Substitutions in a nanobody against a Chromatiales nitrite reductase

The starting design was a 121-residue nanobody (VHH), modelled with its three CDR loops and part of its framework lying against a helical stretch of nitrite reductase from a Chromatiales bacterium. The target sequence may be just one domain of the enzyme. All structures and binding changes described here were computed, and none was measured in the lab.

Target: MAKILIANRLTDGLVVFYAVDGNWVESIATGQMTFDDAAADRLLAAGLADEHSNRVIDPRLIDVTKTAGKLIPAVLREAIRAHGPTIAVDRTL

Starting design: QVQLQESGGGLVQAGGSLRLSCAASGRSISTDLMGWFRQAPGKEREFVAAIGASGSPTNYADSVKGRFTISRDNAKNTVYLQMNSLKPEDTAVYYCAAFERKPSGRIDRYWGQGTQVTVSS

A model of the two together, with the target as the first chain:
């Protein structure tokens, strides 16, 4: 399952995603996807470095799936399956 | 649970070298991302280096690139930090950390107690 790196931005608390260019962005669509453990380790190490430079807090890897061309967190997809589509999609862990 | 024990710290002159070791017990760290962090007096803890589970990739803070080398020996359940060309600004308590990726996607974090490195000018 593909993973992306997510965190909370220190300055405003917003959920942000680690993009291919090394910036933290607010859109999940720009999240850098990883498909193996070495690539996941590389993203996590970058996130940890940025946490200790006080750019973000709580970097973590989340599983994503691609549905109709959009990246969707696997946890949210399972919640929608169990509870229906009324789950707010702009709140992530 | 994993327990991490750092060793190899001490007092060294500027330009000198030290090798830190981090021995893990309680479980294997062979699947963990491992890292070194440091905290100077009055400063927040900062990232130094990280190494992937298989010995790659490696990642370094800009301030230590070319001087420090992280390595691991999974058979000995141990991580190392070779510190060369030491500077007074490298003076800090150095912490080993293990980052366990859970199947759920959570990252569990484990910290050692730290070892003091003091670089005299």

Numbering is sequential along each chain, not by an antibody scheme. In CDR3, binder R101 formed salt bridges with target D37 and D41, and binder R109 with target E51. Binder L33, F99 and I107 covered the patch formed by target L44, A45 and L48, while CDR2 lay along target A38 to A45. In the framework, binder F37 and R45 met target H52, F47 met target A49, and E44 hydrogen-bonded to target N54. Every substitution was made in the binder and judged against the reference, the best design up to that point.

The first design was G105->Q, at a CDR3 glycine that grazed target R60 and L61. This variant was predicted to lose affinity. The model could not place it reliably, so its new contacts are unknown. Glycine adopts backbone angles that other residues resist, and the loop may need that freedom.

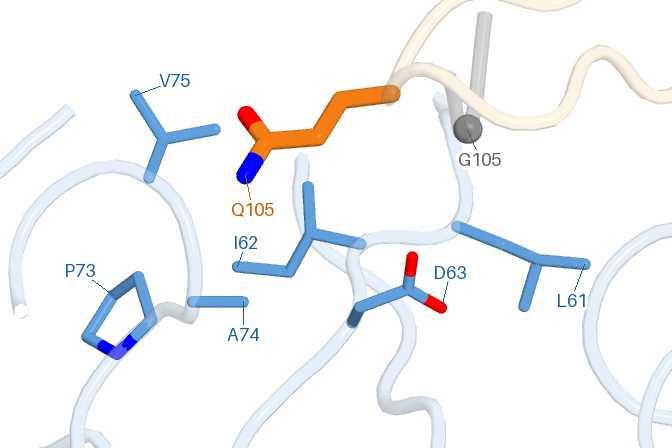
G105->Q near target L61, I62 and D63, with the old side chain in gray, the new one in orange and target residues in blue. In every panel, a dashed line is a polar contact in that particular model; only those that persist from model to model count as bonds in the text.

R101->N + G105->Q paired that glutamine with a change to the arginine that bridged target D37 and D41 and lay against L44 and L61. In the model it looked like a worse binder than the reference. No dependable binding mode emerged. Asparagine is too short and uncharged to replace those bridges, but G105->Q could account for the loss on its own.

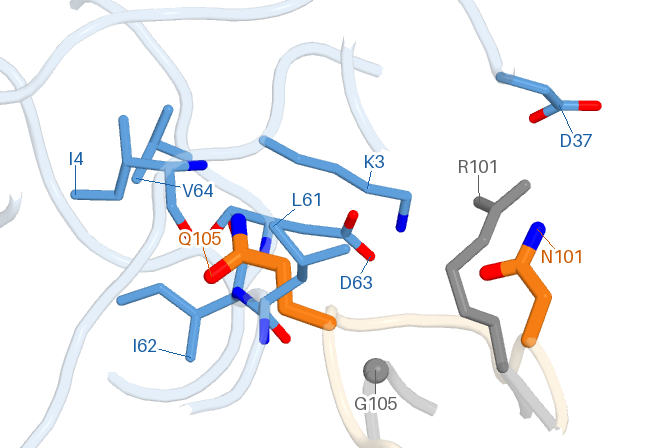
R101->N + G105->Q laid onto the reference pose, near target K3, D37, L61 and D63.

R101->F changed only that arginine, the partner of target D37 and D41. The predicted binding verdict was unfavorable, and the pose was uncertain. A phenyl ring could in principle cover target L44 and L61 but offers nothing to the aspartates, which suggests that the positive charge matters here.

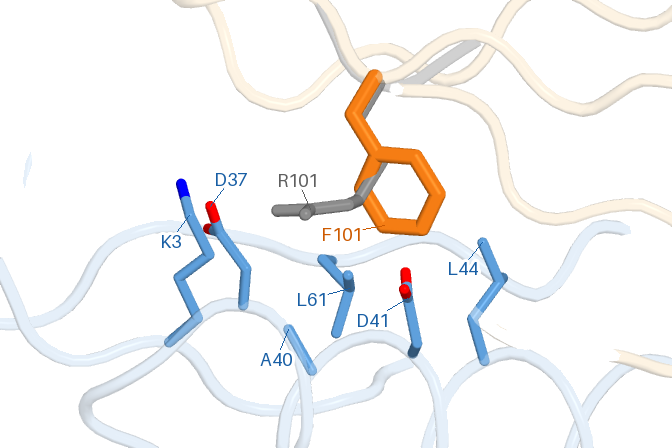
R101->F laid onto the reference pose, near target D37, D41, L44 and L61.

A50->G + G105->D altered a CDR2 alanine that brushed target A45, along with the glycine beside target R60 and L61. The pair was computed to be destabilizing for binding. With no trustworthy placement, the cause is open: the lost methyl group, a constrained CDR3, or both.

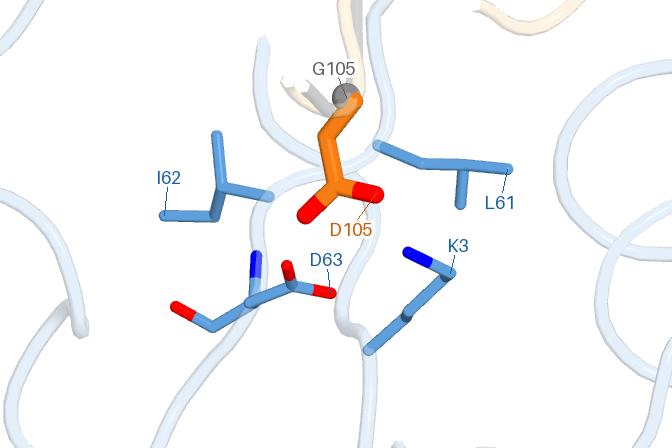
G105->D, from A50->G + G105->D, laid onto the reference pose near target K3, L61 and D63.

F99->A + G105->K replaced the CDR3 ring resting on target L48 and, again, the glycine by target R60 and L61. Upon these substitutions, the complex was expected to form less readily. Its geometry was unresolved. Alanine would leave L48 less covered. Neutral, acidic and basic residues at binder 105 had now all appeared in weaker designs, hinting at a problem of space or backbone shape more than charge.

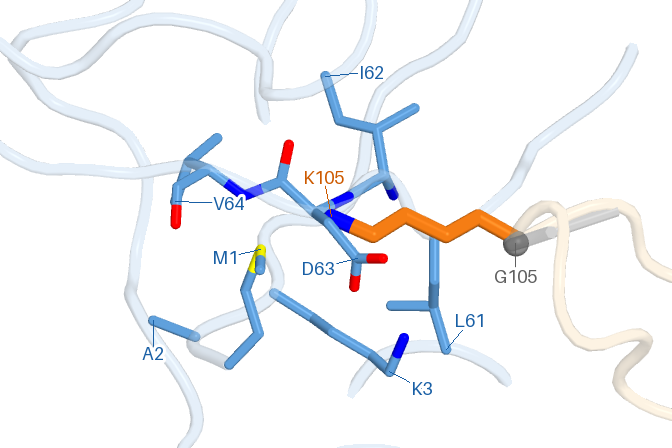
G105->K, from F99->A + G105->K, laid onto the reference pose near target K3, L61 and D63.

L33->M exchanged the CDR1 leucine that sat against target D41, L44 and A45. Predicted binding went down, and the model settled on no clear arrangement. Methionine is also hydrophobic, so the site may depend on leucine's branched, less flexible shape.

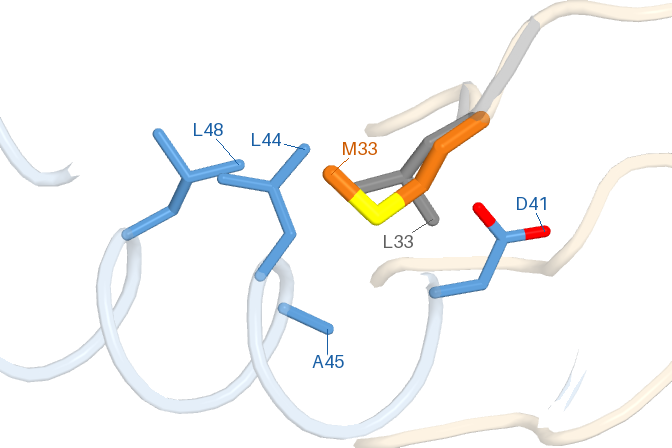
L33->M laid onto the reference pose, near target D41, L44, A45 and L48.

A53->T + P57->K changed CDR2, where the A53 backbone hydrogen-bonded to target D41 and P57 leaned on target A38 and R42. The variant lost predicted affinity and could not be positioned with confidence. Threonine might crowd the hydrogen bond, while lysine would remove proline's rigidity and bring positive charge near R42. The two effects were not separated.

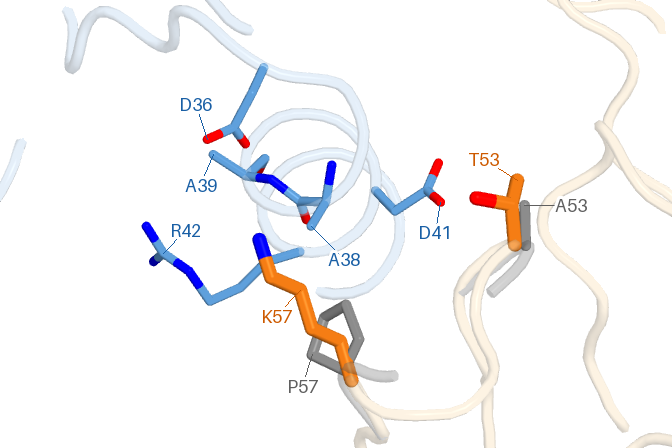
A53->T + P57->K laid onto the reference pose, near target A38, D41 and R42.

R109->G removed the CDR3 side chain that formed a salt bridge with target E51. It looked like a weaker binder than the reference in the prediction, with no reliable pose. Losing the charge pair is the simplest explanation, although glycine could also loosen the loop.

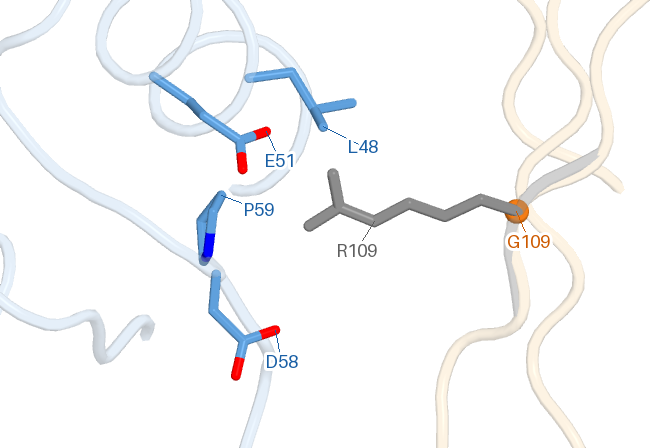
R109->G laid onto the reference pose, near target L48, E51 and D58.

S56->I + I107->V combined a CDR2 serine that had no steady target contact with a CDR3 isoleucine that lay against target L44 and R60. The computed verdict on binding was favorable, and this design became the reference. V107 kept L44 but not R60, and I56 made no steady contact. Elsewhere, binder T58 gained target D41 and R42, and binder W111 gained target H52. Binder L33 left D41, and binder P57 left A38 and R42. The nanobody may have settled into a better seat, but neither substitution can be credited alone.

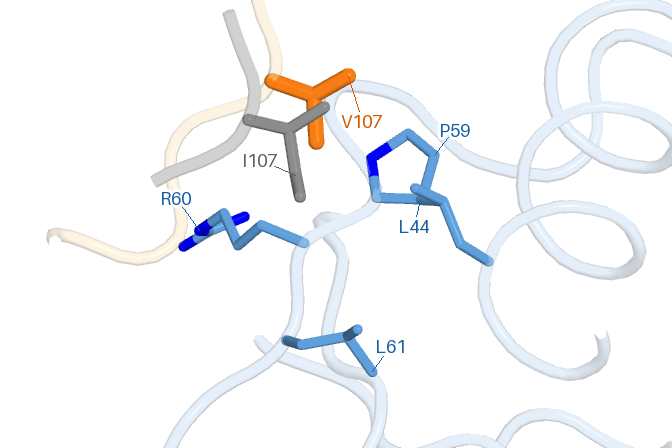
I107->V, from S56->I + I107->V, near target L44, P59, R60 and L61.

A53->Y + F99->Y enlarged the alanine whose backbone bonded to target D41 and added a hydroxyl to the ring on target L48. The model rated this strongly destabilizing for binding and gave no credible placement. Tyrosine may be too bulky at 53, or its hydroxyl unwelcome beside a leucine at 99.

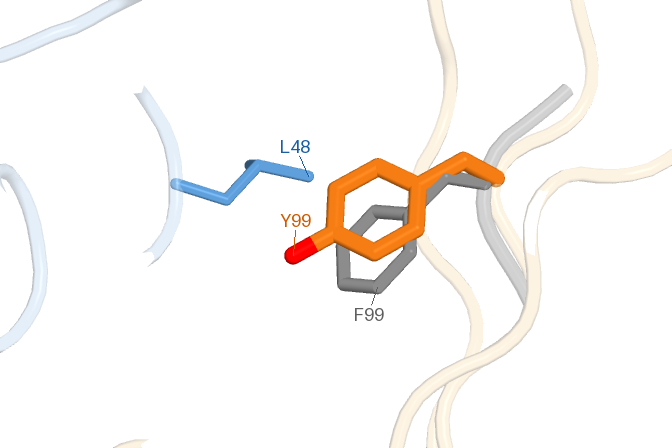
F99->Y, from A53->Y + F99->Y, laid onto the reference pose near target L48.

G52->L + R109->V replaced a CDR2 glycine that skimmed target D41 and the arginine paired with target E51. With this pair, the complex was predicted to form far less readily. The binding mode was uncertain. Valine cannot make the salt bridge, and leucine may not fit so close to the helix.

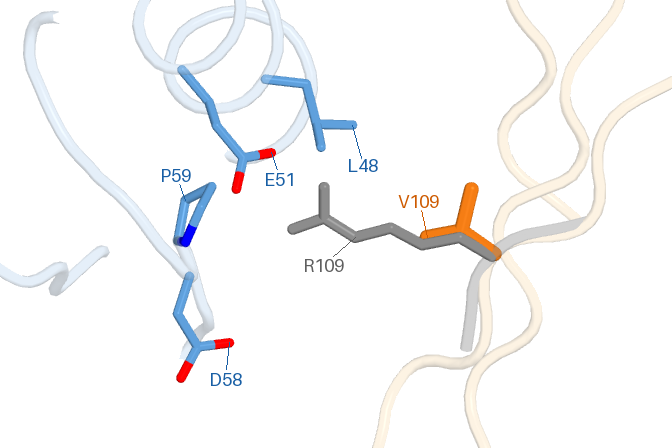
R109->V, from G52->L + R109->V, laid onto the reference pose near target L48, E51 and D58.

A53->K + R109->N altered the same E51 partner and the alanine hydrogen-bonded to target D41. Modelled binding fell sharply, and no firm pose was found. Lysine might seem suited to the nearby aspartates, but any benefit did not offset the probable costs of extra bulk and a missing salt bridge.

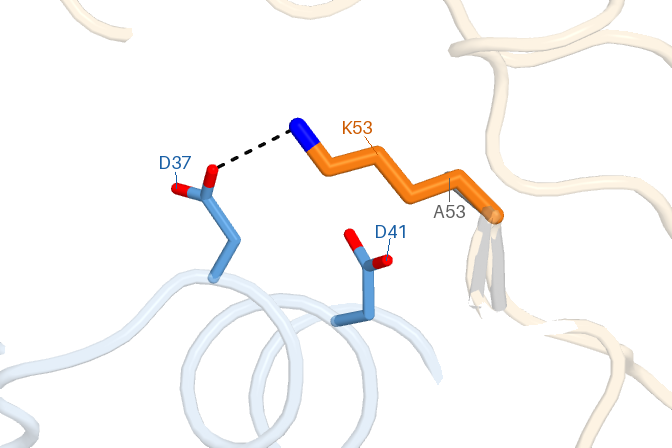
A53->K, from A53->K + R109->N, near target D37 and D41.

N59->V + K102->R changed a CDR2 asparagine that by now only brushed target A45 and A46, and a CDR3 lysine with no steady target contact. The variant was predicted to gain affinity and became the reference, retaining I56 and V107. V59 nestled against A45, while R102 had no lasting contact. Binder I56 and P57 reached target A38 and binder L33 regained target D41, as binder T58 let go of D41 and R42. Valine plausibly suits this alanine-rich surface better than a polar amide, though it was not tested alone.

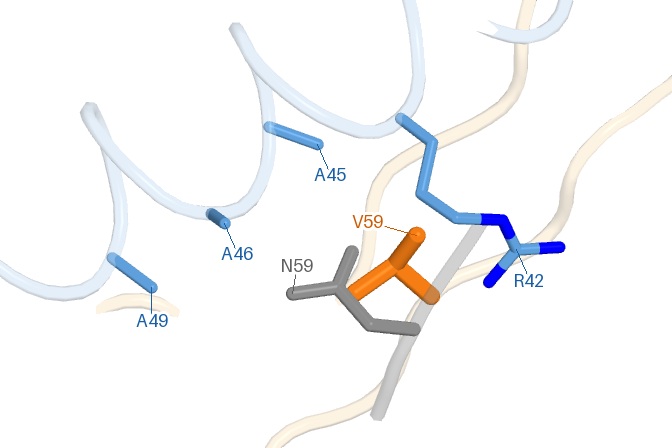
N59->V, from N59->V + K102->R, near target R42, A45, A46 and A49.

F99->P + R109->H replaced the ring on target L48 and the arginine bridging to target E51. By the model's estimate it was a much worse binder than the reference, and its placement was unreliable. Proline could distort the base of CDR3, and histidine, shorter and mostly uncharged, is probably a poor stand-in for arginine.

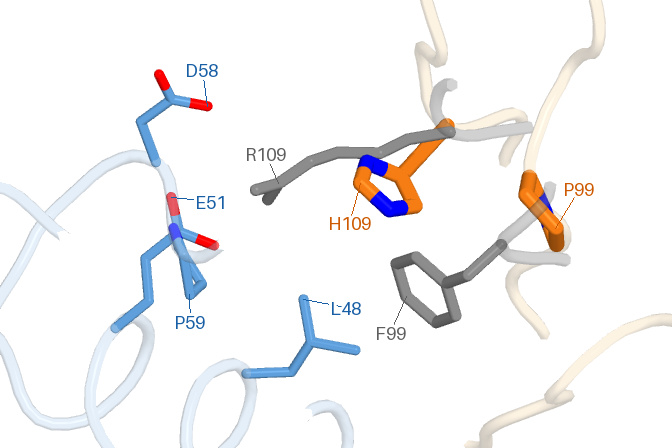
F99->P + R109->H laid onto the reference pose, near target L48, E51 and D58.

D32->F changed a CDR1 aspartate that had no steady contact with the target. The predicted verdict was favorable, and the substitution was carried forward in a new reference. F32 made no steady contact either, so contacts do not explain the gain. It may have steadied the loop bearing binder L33, or removed a negative charge that was unhelpful toward an acidic helix.

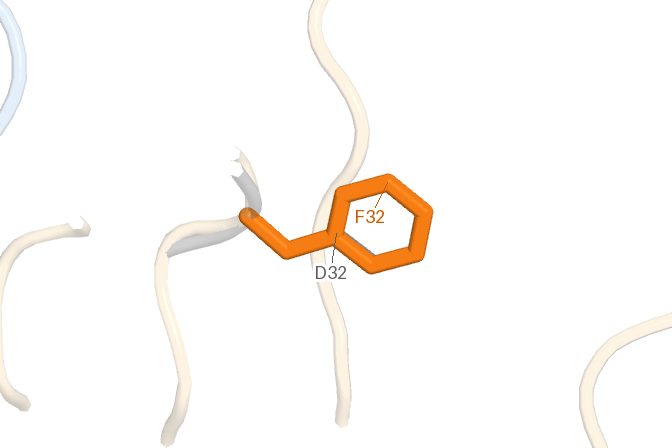
D32->F, with no target residue close enough to be drawn.

L33->S + G52->S put serines in place of the leucine on target D41, L44 and A45 and the glycine that grazed D41. The pair was computed to be severely destabilizing for binding, with no convincing pose. Serine would give up leucine's hydrophobic cover, and even a small side chain might crowd position 52.

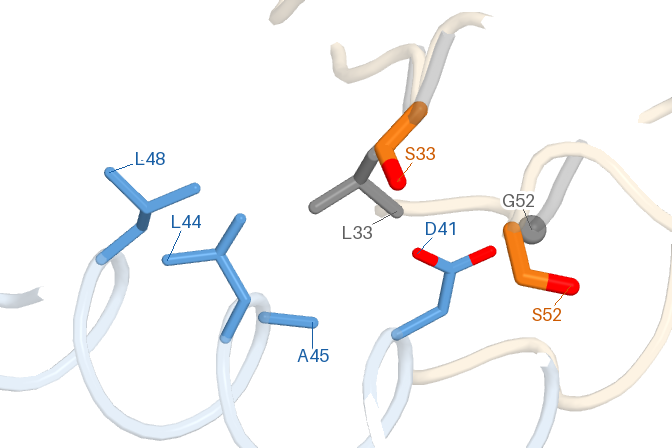
L33->S + G52->S laid onto the reference pose, near target D41, L44, A45 and L48.

The best design overall carried D32->F + S56->I + N59->V + K102->R + I107->V. It was predicted to bind far better than the start, though the modelled interface was only moderately confident.

Final design: QVQLQESGGGLVQAGGSLRLSCAASGRSISTFLMGWFRQAPGKEREFVAAIGASGIPTVYADSVKGRFTISRDNAKNTVYLQMNSLKPEDTAVYYCAAFERRPSGRVDRYWGQGTQVTVSS

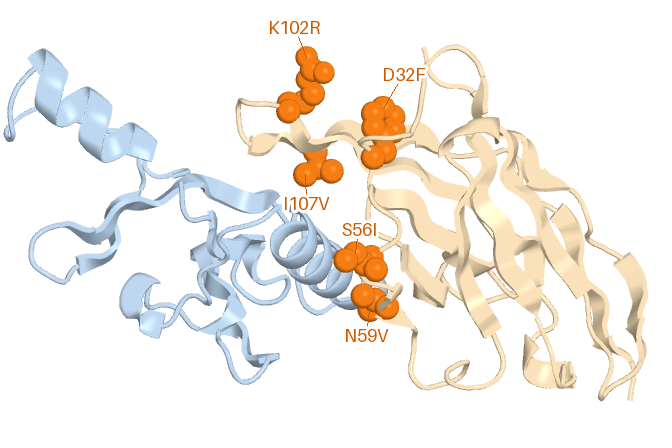
The whole final complex, with the target in pale blue, the binder in pale orange and side chains that differ from the start as orange spheres.

For this target, the predictions favor positive charges on either side of a hydrophobic center. Binder R101 pairs with target D37 and D41, despite the like charge of target K3 nearby, and binder R109 pairs with target E51. Between them, target L44, A45 and L48 appear to want leucine at binder 33, phenylalanine at 99 and compact hydrophobic residues such as valine at 59 and 107. Binder I56 and P57 cover target A38, and framework F37, R45 and W111 meet target H52. Phenylalanine was favored at binder 32, without a steady contact.

The predictions argue against replacing R101, R109, L33 or G105, each of which was costly in a single substitution. They also favor keeping F99 and leaving G52 and A53 small beside target D41, although those positions were only ever changed in pairs.